The starting design is a 90-residue minibinder, built mainly from two helices, that finds no well-defined seat on its target, the UPF0145 protein BF0270 from Bacteroides fragilis. All structures and binding effects here are computed, not measured.

Target sequence: MLLATTPIIEGKRITTYYGIVSGETIIGANVFRDFFASIRDIVGGRSGSYEEVLREAKDTALKEMSEQARQMGANAVIGVDLDYETVGGSGSMLMVTASGTAVFLE

Starting binder: GPRKRVHKPTIADMAENRRRFKRKMRAAFRRITREPMALARRIYDELAAANGGYLSPEELERVAAALFERMQARFRAARDRLLAEVRRFP

Co-folded model of the target and the binder:
Amino acid sequence: MLLATTPIIEGKRITTYYGIVSGETIIGANVFRDFFASIRDIVGGRSGSYEEVLREAKDTALKEMSEQARQMGANAVIGVDLDYETVGGSGSMLMVTASGTAVFLE
Amino acid sequence: GPRKRVHKPTIADMAENRRRFKRKMRAAFRRITREPMALARRIYDELAAANGGYLSPEELERVAAALFERMQARFRAARDRLLAEVRRFP
């Protein structure tokens, strides 16, 4: 599956448009810690630095988007964009969204 | 223009379609995550009832896992509904 942030790919022809595809991942502070006190650090249910957790969430969102496109019969997703949305005032939860347009390239 | 055609969409058409989808997904995200502690409390009550009214520290991790699973399922369902809607109006 080819992923591109651009709306076209030089030297390729789009023969089919399948429509928007997307993948989403939620990560955040351990709600469990806020609600029930003192539990081991759990951010998104994983260990590692915050940067690593964000990278894995991005990769998961992109993978889900790509799988949706593949199931439609696409071989590429164009106009790929990553979007980050926070909730909880201080950014205690984050949704990472990957979206794009599923197409077939020849 | 005002007329939709079956041919290749323009850059502007694709951008408009993405903005509409993103706007609706943001609304769904805010709705689903508006009261995460209320949802966590409901999950705790469900699991604690099956466990004599109390969860051990180890069992509290199940509440966090179930919270994220339930929110992910709700987002996936909202995404699927919105994709069907948005694809009707390219």

## Candidate 1

The binder gets tryptophan in place of Arg18, asparagine in place of Arg26 and valine in place of Phe68, none of which has reliable contacts. Predicted binding is essentially unchanged. The placement remains too uncertain to interpret, and the start stays as the working design.

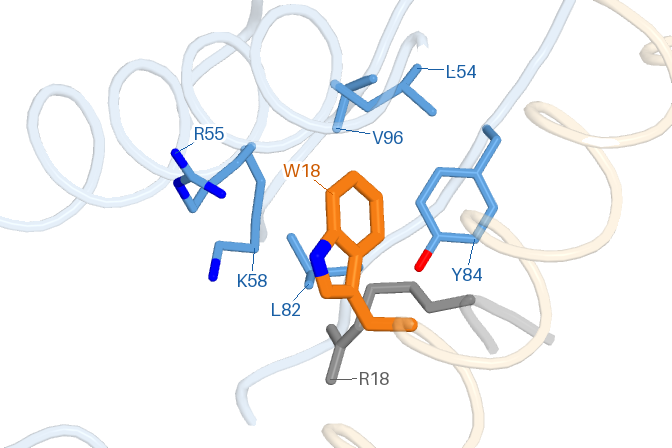
Tryptophan (orange) in place of Arg18 (gray), with the old binder overlaid on the new pose and target residues including Leu54, Leu82 and Tyr84 in blue. The close-ups each come from a single predicted structure, whose polar contacts are dashed; the text follows the consensus of the predictions, so the two can differ.

## Candidate 2

The first helix takes arginine in place of both Lys22 and Met25, again with no dependable prior contacts. The pair is predicted to stabilize the complex greatly, giving a new working design.

Arg22 lies against target Asp81 and hydrogen-bonds to Ser99 and the Gly79 backbone. Arg25 forms a salt bridge with target Glu24, touches Thr97 and hydrogen-bonds to the Ala98 backbone. Arginine's charge and multiple donors probably suit these acidic, polar strands, though neither substitution can be credited alone.

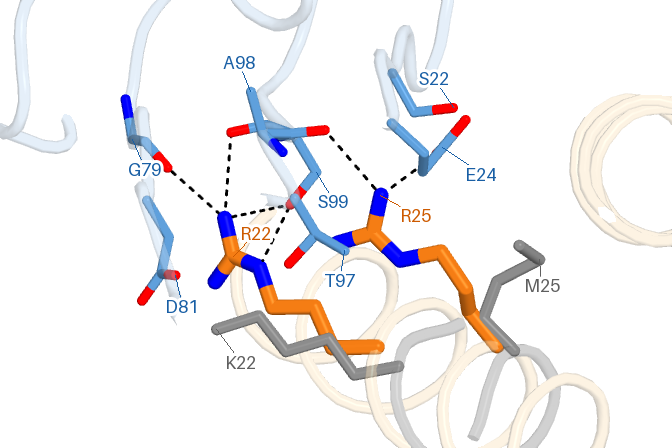
Arginines in place of Lys22 and Met25, with target Glu24, Asp81, Thr97 and Ser99.

## Candidate 3

Glycine goes in place of Met71, which contacts target Met93, and tyrosine in place of Gln72, which hydrogen-bonds to the target backbone at Glu24 and Ile26. This is expected to hurt and is dropped.

Tyr72 keeps the bond to target Glu24, but Gly71 makes no lasting contact, the binder shifts and Arg22 loses hydrogen bonds. Lost packing and a more flexible helix are plausible causes.

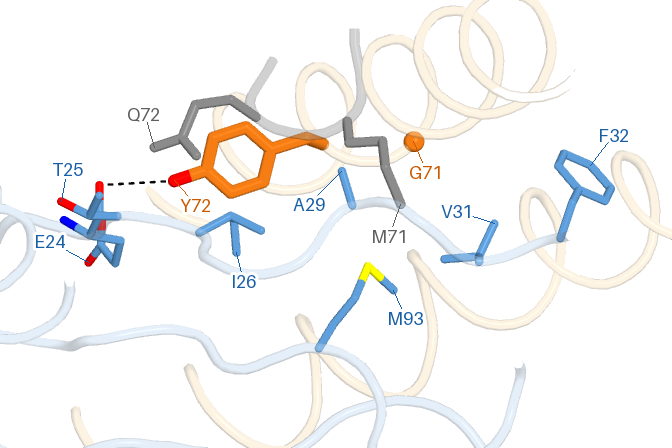
Glycine in place of Met71 and tyrosine in place of Gln72, with target Glu24, Ile26 and Met93.

## Candidate 4

Arginine goes in place of Met14, which rests on target Tyr17, Ile78 and Thr101, and threonine in place of Arg79, which pairs with target Glu24 and bonds to the Ser22 backbone. The combination is predicted to destabilize the complex severely and is discarded. The binder no longer has a credible placement, so contacts cannot assign the blame.

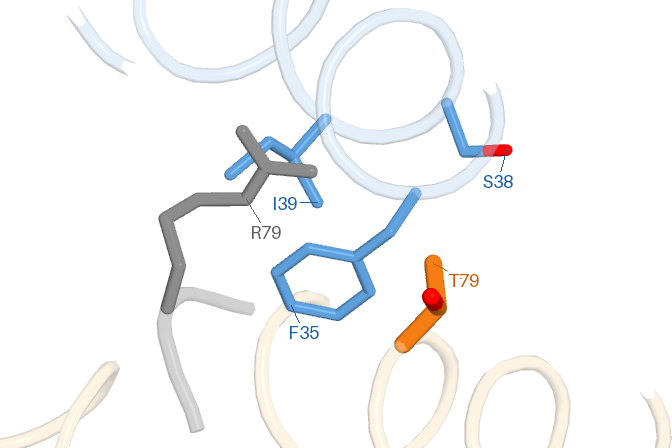
Threonine in place of Arg79, with the old binder overlaid on the new pose, and target Phe35, Ser38 and Ile39.

## Candidate 5

This candidate has valine in place of Glu61, alanine in place of Arg79 and serine in place of Leu83. The old side chains meet target Ile39, Glu24 and Ile20, respectively. Little change is expected, and the working design stands.

Val61 touches target Ile42, Ser83 stays on target Ile20, and Ala79 gives up the salt bridge, which therefore seems dispensable here.

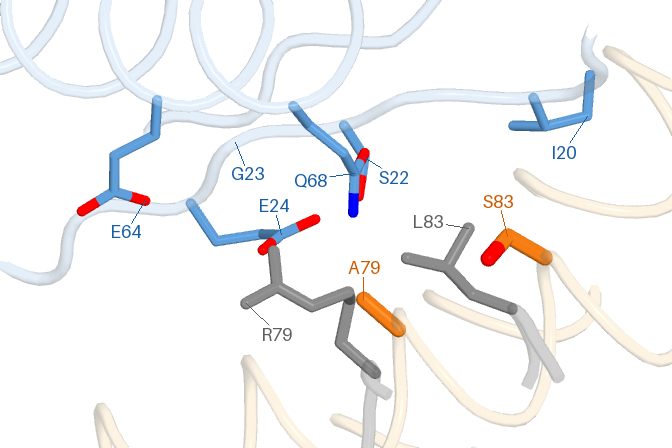
Alanine in place of Arg79 and serine in place of Leu83, with target Ile20, Ser22 and Glu24.

## Candidate 6

Arginine in place of Met14 returns, with aspartate in place of Glu61 and methionine in place of Phe75. Met14 covers the target's Tyr17 patch, Glu61 touches target Ile39, and Phe75 lies on target Ile26 and Met95. The set is expected to help slightly and becomes the working design.

Arg14 retains only target Tyr17, Asp61 grazes target Ile42, and Met75 keeps the phenylalanine's partners. The gain may be indirect, since binder Arg25 now also reaches target Ser22 and Met95.

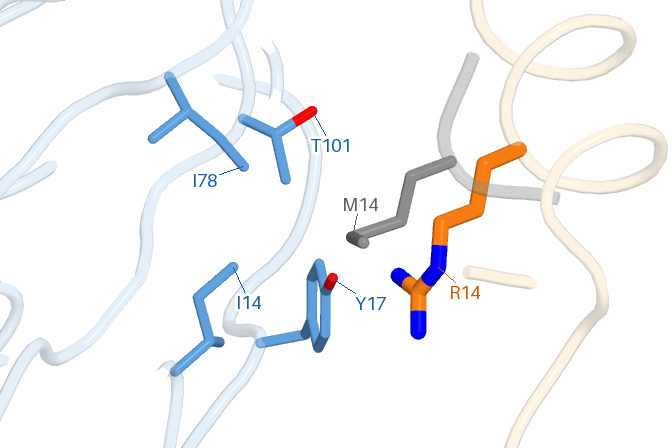
Arginine in place of Met14, with target Tyr17, Ile78 and Thr101.

## Candidate 7

The substitutions are leucine in place of Lys24, serine in place of Pro36, glycine in place of Ala64 and threonine in place of Arg79. Lys24 has no regular partner, Pro36 touches target Phe32 and Met93, Ala64 touches target Phe36 and Ile42, and Arg79 pairs with target Glu24 and Glu64. Together they are predicted to destabilize the complex and are not adopted.

Leu24 stays off the interface, the smaller residues shed contacts, and the binder shifts, reducing Arg25's packing. No single cause can be separated out.

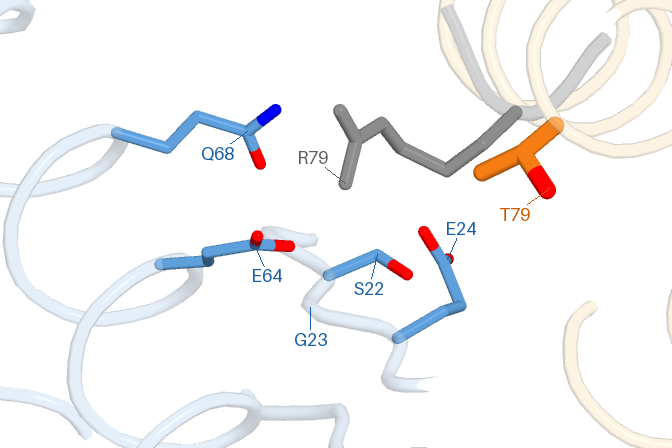
Threonine in place of Arg79, with target Ser22, Glu24 and Glu64.

## Candidate 8

Serine in place of Pro36, glycine in place of Ala64 and threonine in place of Arg79 are tried from the same working design, now with alanine in place of Val86, which contacts target Ile20. This is expected to help, and all four are carried forward.

Ser36 keeps target Phe32, while the other three only skim the surface. The first helix gains contacts with target Pro7, Ile20 and Gly79, so smaller side chains may let it settle differently. Compared with candidate 7, this one both keeps Lys24 and adds Ala86, and either difference could matter.

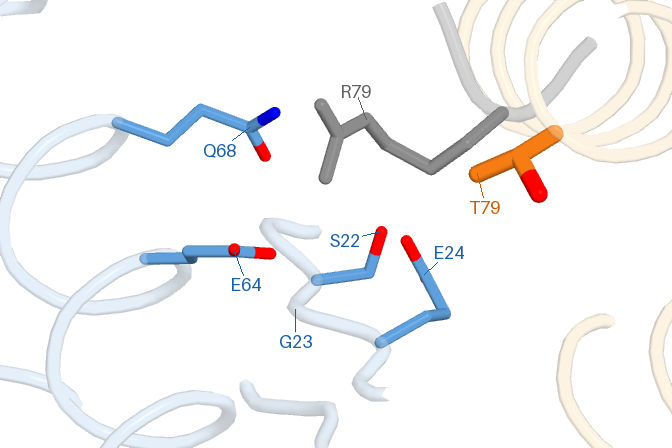
Threonine in place of Arg79, with target Ser22, Gly23, Glu24 and Gln68.

## Candidate 9

Tyrosine goes in place of Arg22, the salt-bridge partner of target Asp81, and asparagine in place of Leu67, which leans on target Phe32. The pair is predicted to destabilize the complex sharply and is rejected.

Tyr22 hydrogen-bonds to target Asp83 but offers no charge. Asn67 sets a polar amide against target Phe32, and binder Ala40 loses target Phe35 and Phe36. Both the charged and the hydrophobic regions probably suffer.

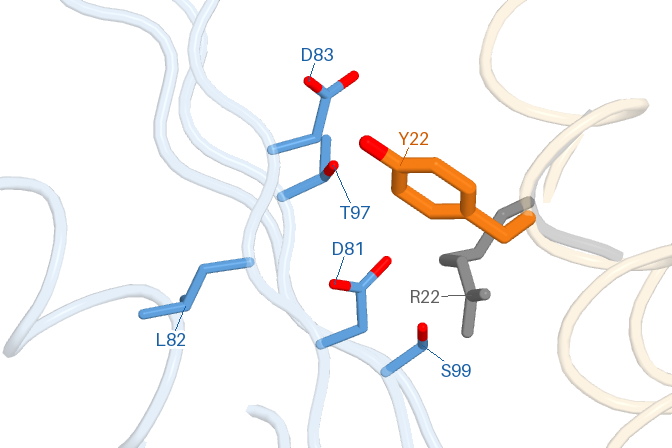
Tyrosine in place of Arg22, with target Asp81, Asp83 and Ser99.

## Candidate 10

Isoleucine goes in place of Thr33, which sits on target Val87, and glycine in place of Ala86, which brushes target Ile20. This is expected to hurt, so neither is kept.

Ile33 adds target Met95, but binder Phe68 and Met71 lose their contacts with target Gly28 and Met93, respectively. Glycine may loosen the second helix, or the bulkier isoleucine may displace it.

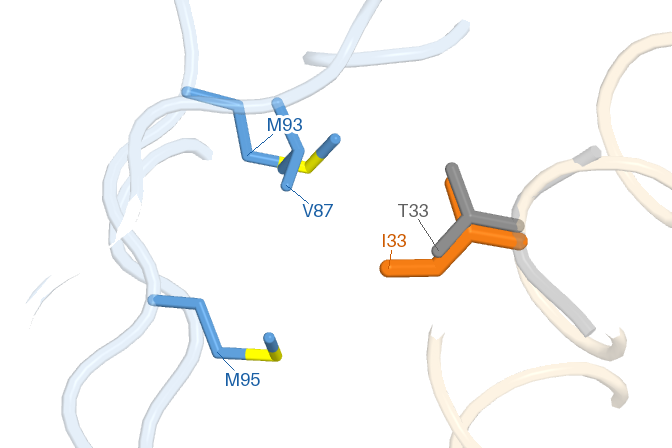
Isoleucine in place of Thr33, with target Val87, Met93 and Met95.

## Candidate 11

Here leucine stands in place of both Met37 and Gly64, and isoleucine in place of Leu83. Met37 contacts target Phe32 and Phe35, Gly64 grazes target Phe32 and Phe36, and Leu83 covers target Ile20 and Val21. The set is predicted to destabilize the complex and is left behind.

Leu37 keeps the same partners and Leu64 engages target Asn30, Phe32 and Arg33, but Ile83 makes only glancing contact and Arg22 loses its salt bridge. Extra bulk and altered branching may disturb the fit.

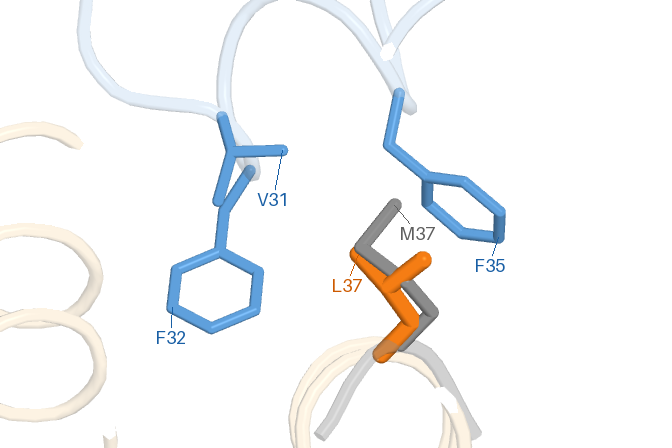
Leucine in place of Met37, with target Val31, Phe32 and Phe35.

## Candidate 12

Methionine goes in place of Ala40, which nestles among target Phe32, Phe35 and Phe36. Lysine goes in place of Arg87, which touches target Met72 and hydrogen-bonds to target Gln68 and the Ile20 backbone. These substitutions are expected to hurt and are dropped.

Met40 misses target Phe36, and Lys87 holds nothing consistently. Methionine probably crowds the aromatic cluster, while lysine may lack the reach and geometry for arginine's bonds.

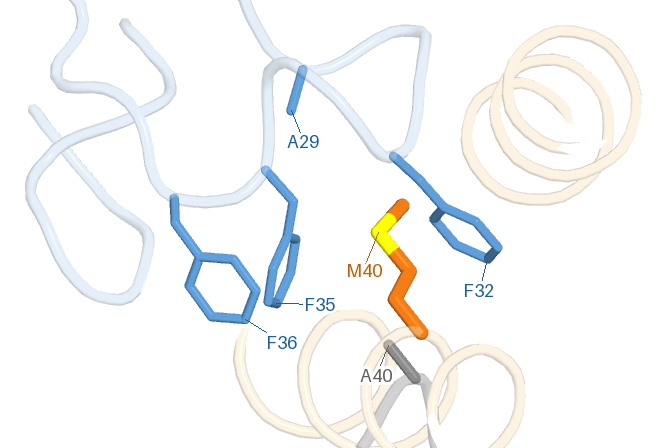
Methionine in place of Ala40, with target Phe32, Phe35 and Phe36.

## Candidate 13

This candidate puts lysine in place of His7, a loop residue without steady partners, phenylalanine in place of Arg14, on target Tyr17, and tyrosine in place of Thr33, on target Val87. The predicted effect is about neutral, leaving the working design as it is.

Lys7 stays free, Phe14 keeps target Tyr17, and Tyr33 adds target Met93 and a bond to the Gly88 backbone. Losses elsewhere, including Arg22's salt bridge, may offset these gains.

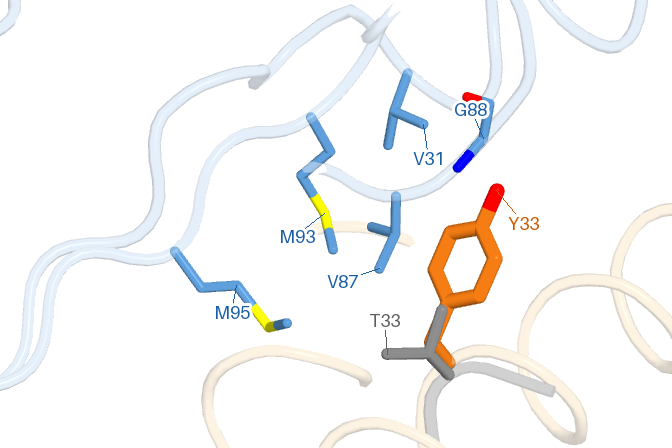
Tyrosine in place of Thr33, with target Val87, Gly88 and Met93.

## Candidate 14

The binder takes glutamate in place of Ile11, leucine in place of Lys24, valine in place of Leu55 and lysine in place of Gln72. Ile11 contacts target Pro7, Lys24 is unengaged, and Leu55 and Gln72 just reach target Arg40 and Ile26, respectively. The set is expected neither to help nor to hurt and is not retained.

The partners stay the same, with Lys72 lying more fully on target Ile26, which suggests fairly tolerant positions.

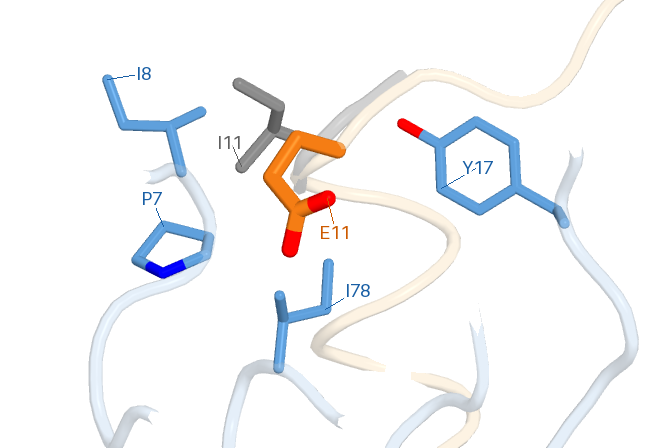
Glutamate in place of Ile11, with target Pro7, Ile8 and Tyr17.

## What the target wants

The best design overall is candidate 8, which includes the substitutions from candidates 2 and 6. It has a well-defined modelled interface and is predicted to bind far better than the start.

Final binder: GPRKRVHKPTIADRAENRRRFRRKRRAAFRRITRESMALARRIYDELAAANGGYLSPEELDRVGAALFERMQARMRAATDRLLAEARRFP

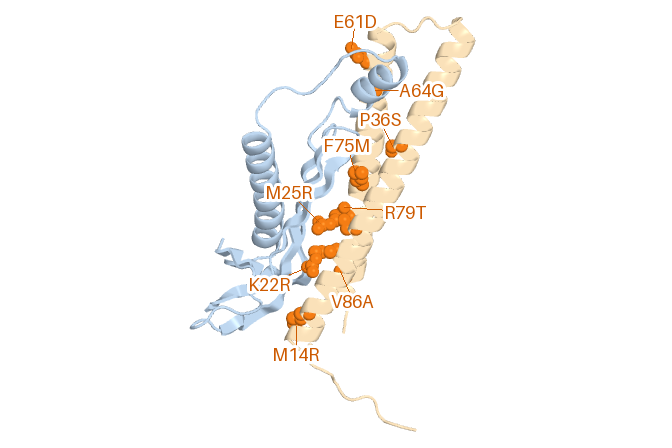
The whole final complex, with the target pale blue, the binder pale orange and side chains that differ from the start as orange spheres.

The predictions favor a row of arginines on the first helix facing the target's acidic strands. Binder Arg22 and Arg25, which together bring the large gain, pair with target Asp81 and Glu24. Binder Arg26 and Arg30 extend the row to target Asp83 and Glu85.

They also favor a hydrophobic cradle for the target helix carrying Phe32, Phe35 and Phe36, formed by binder Met37, Tyr44, Leu67, Phe68 and Met71 around a small Ala40. Near target Ile20, the preferred arrangement has binder Phe21 and Leu83 for packing and Arg87 for hydrogen bonds. A salt bridge from binder position 79 appears optional.

Since every substitution comes in a group, the cautions are inferences. The predictions disfavor candidates that remove the binder's arginine at 22 or 87, make 67 polar, strip the side chain from 71, or add bulk at 40 or 64. A new local contact often comes with losses elsewhere, so judge each substitution across the whole interface.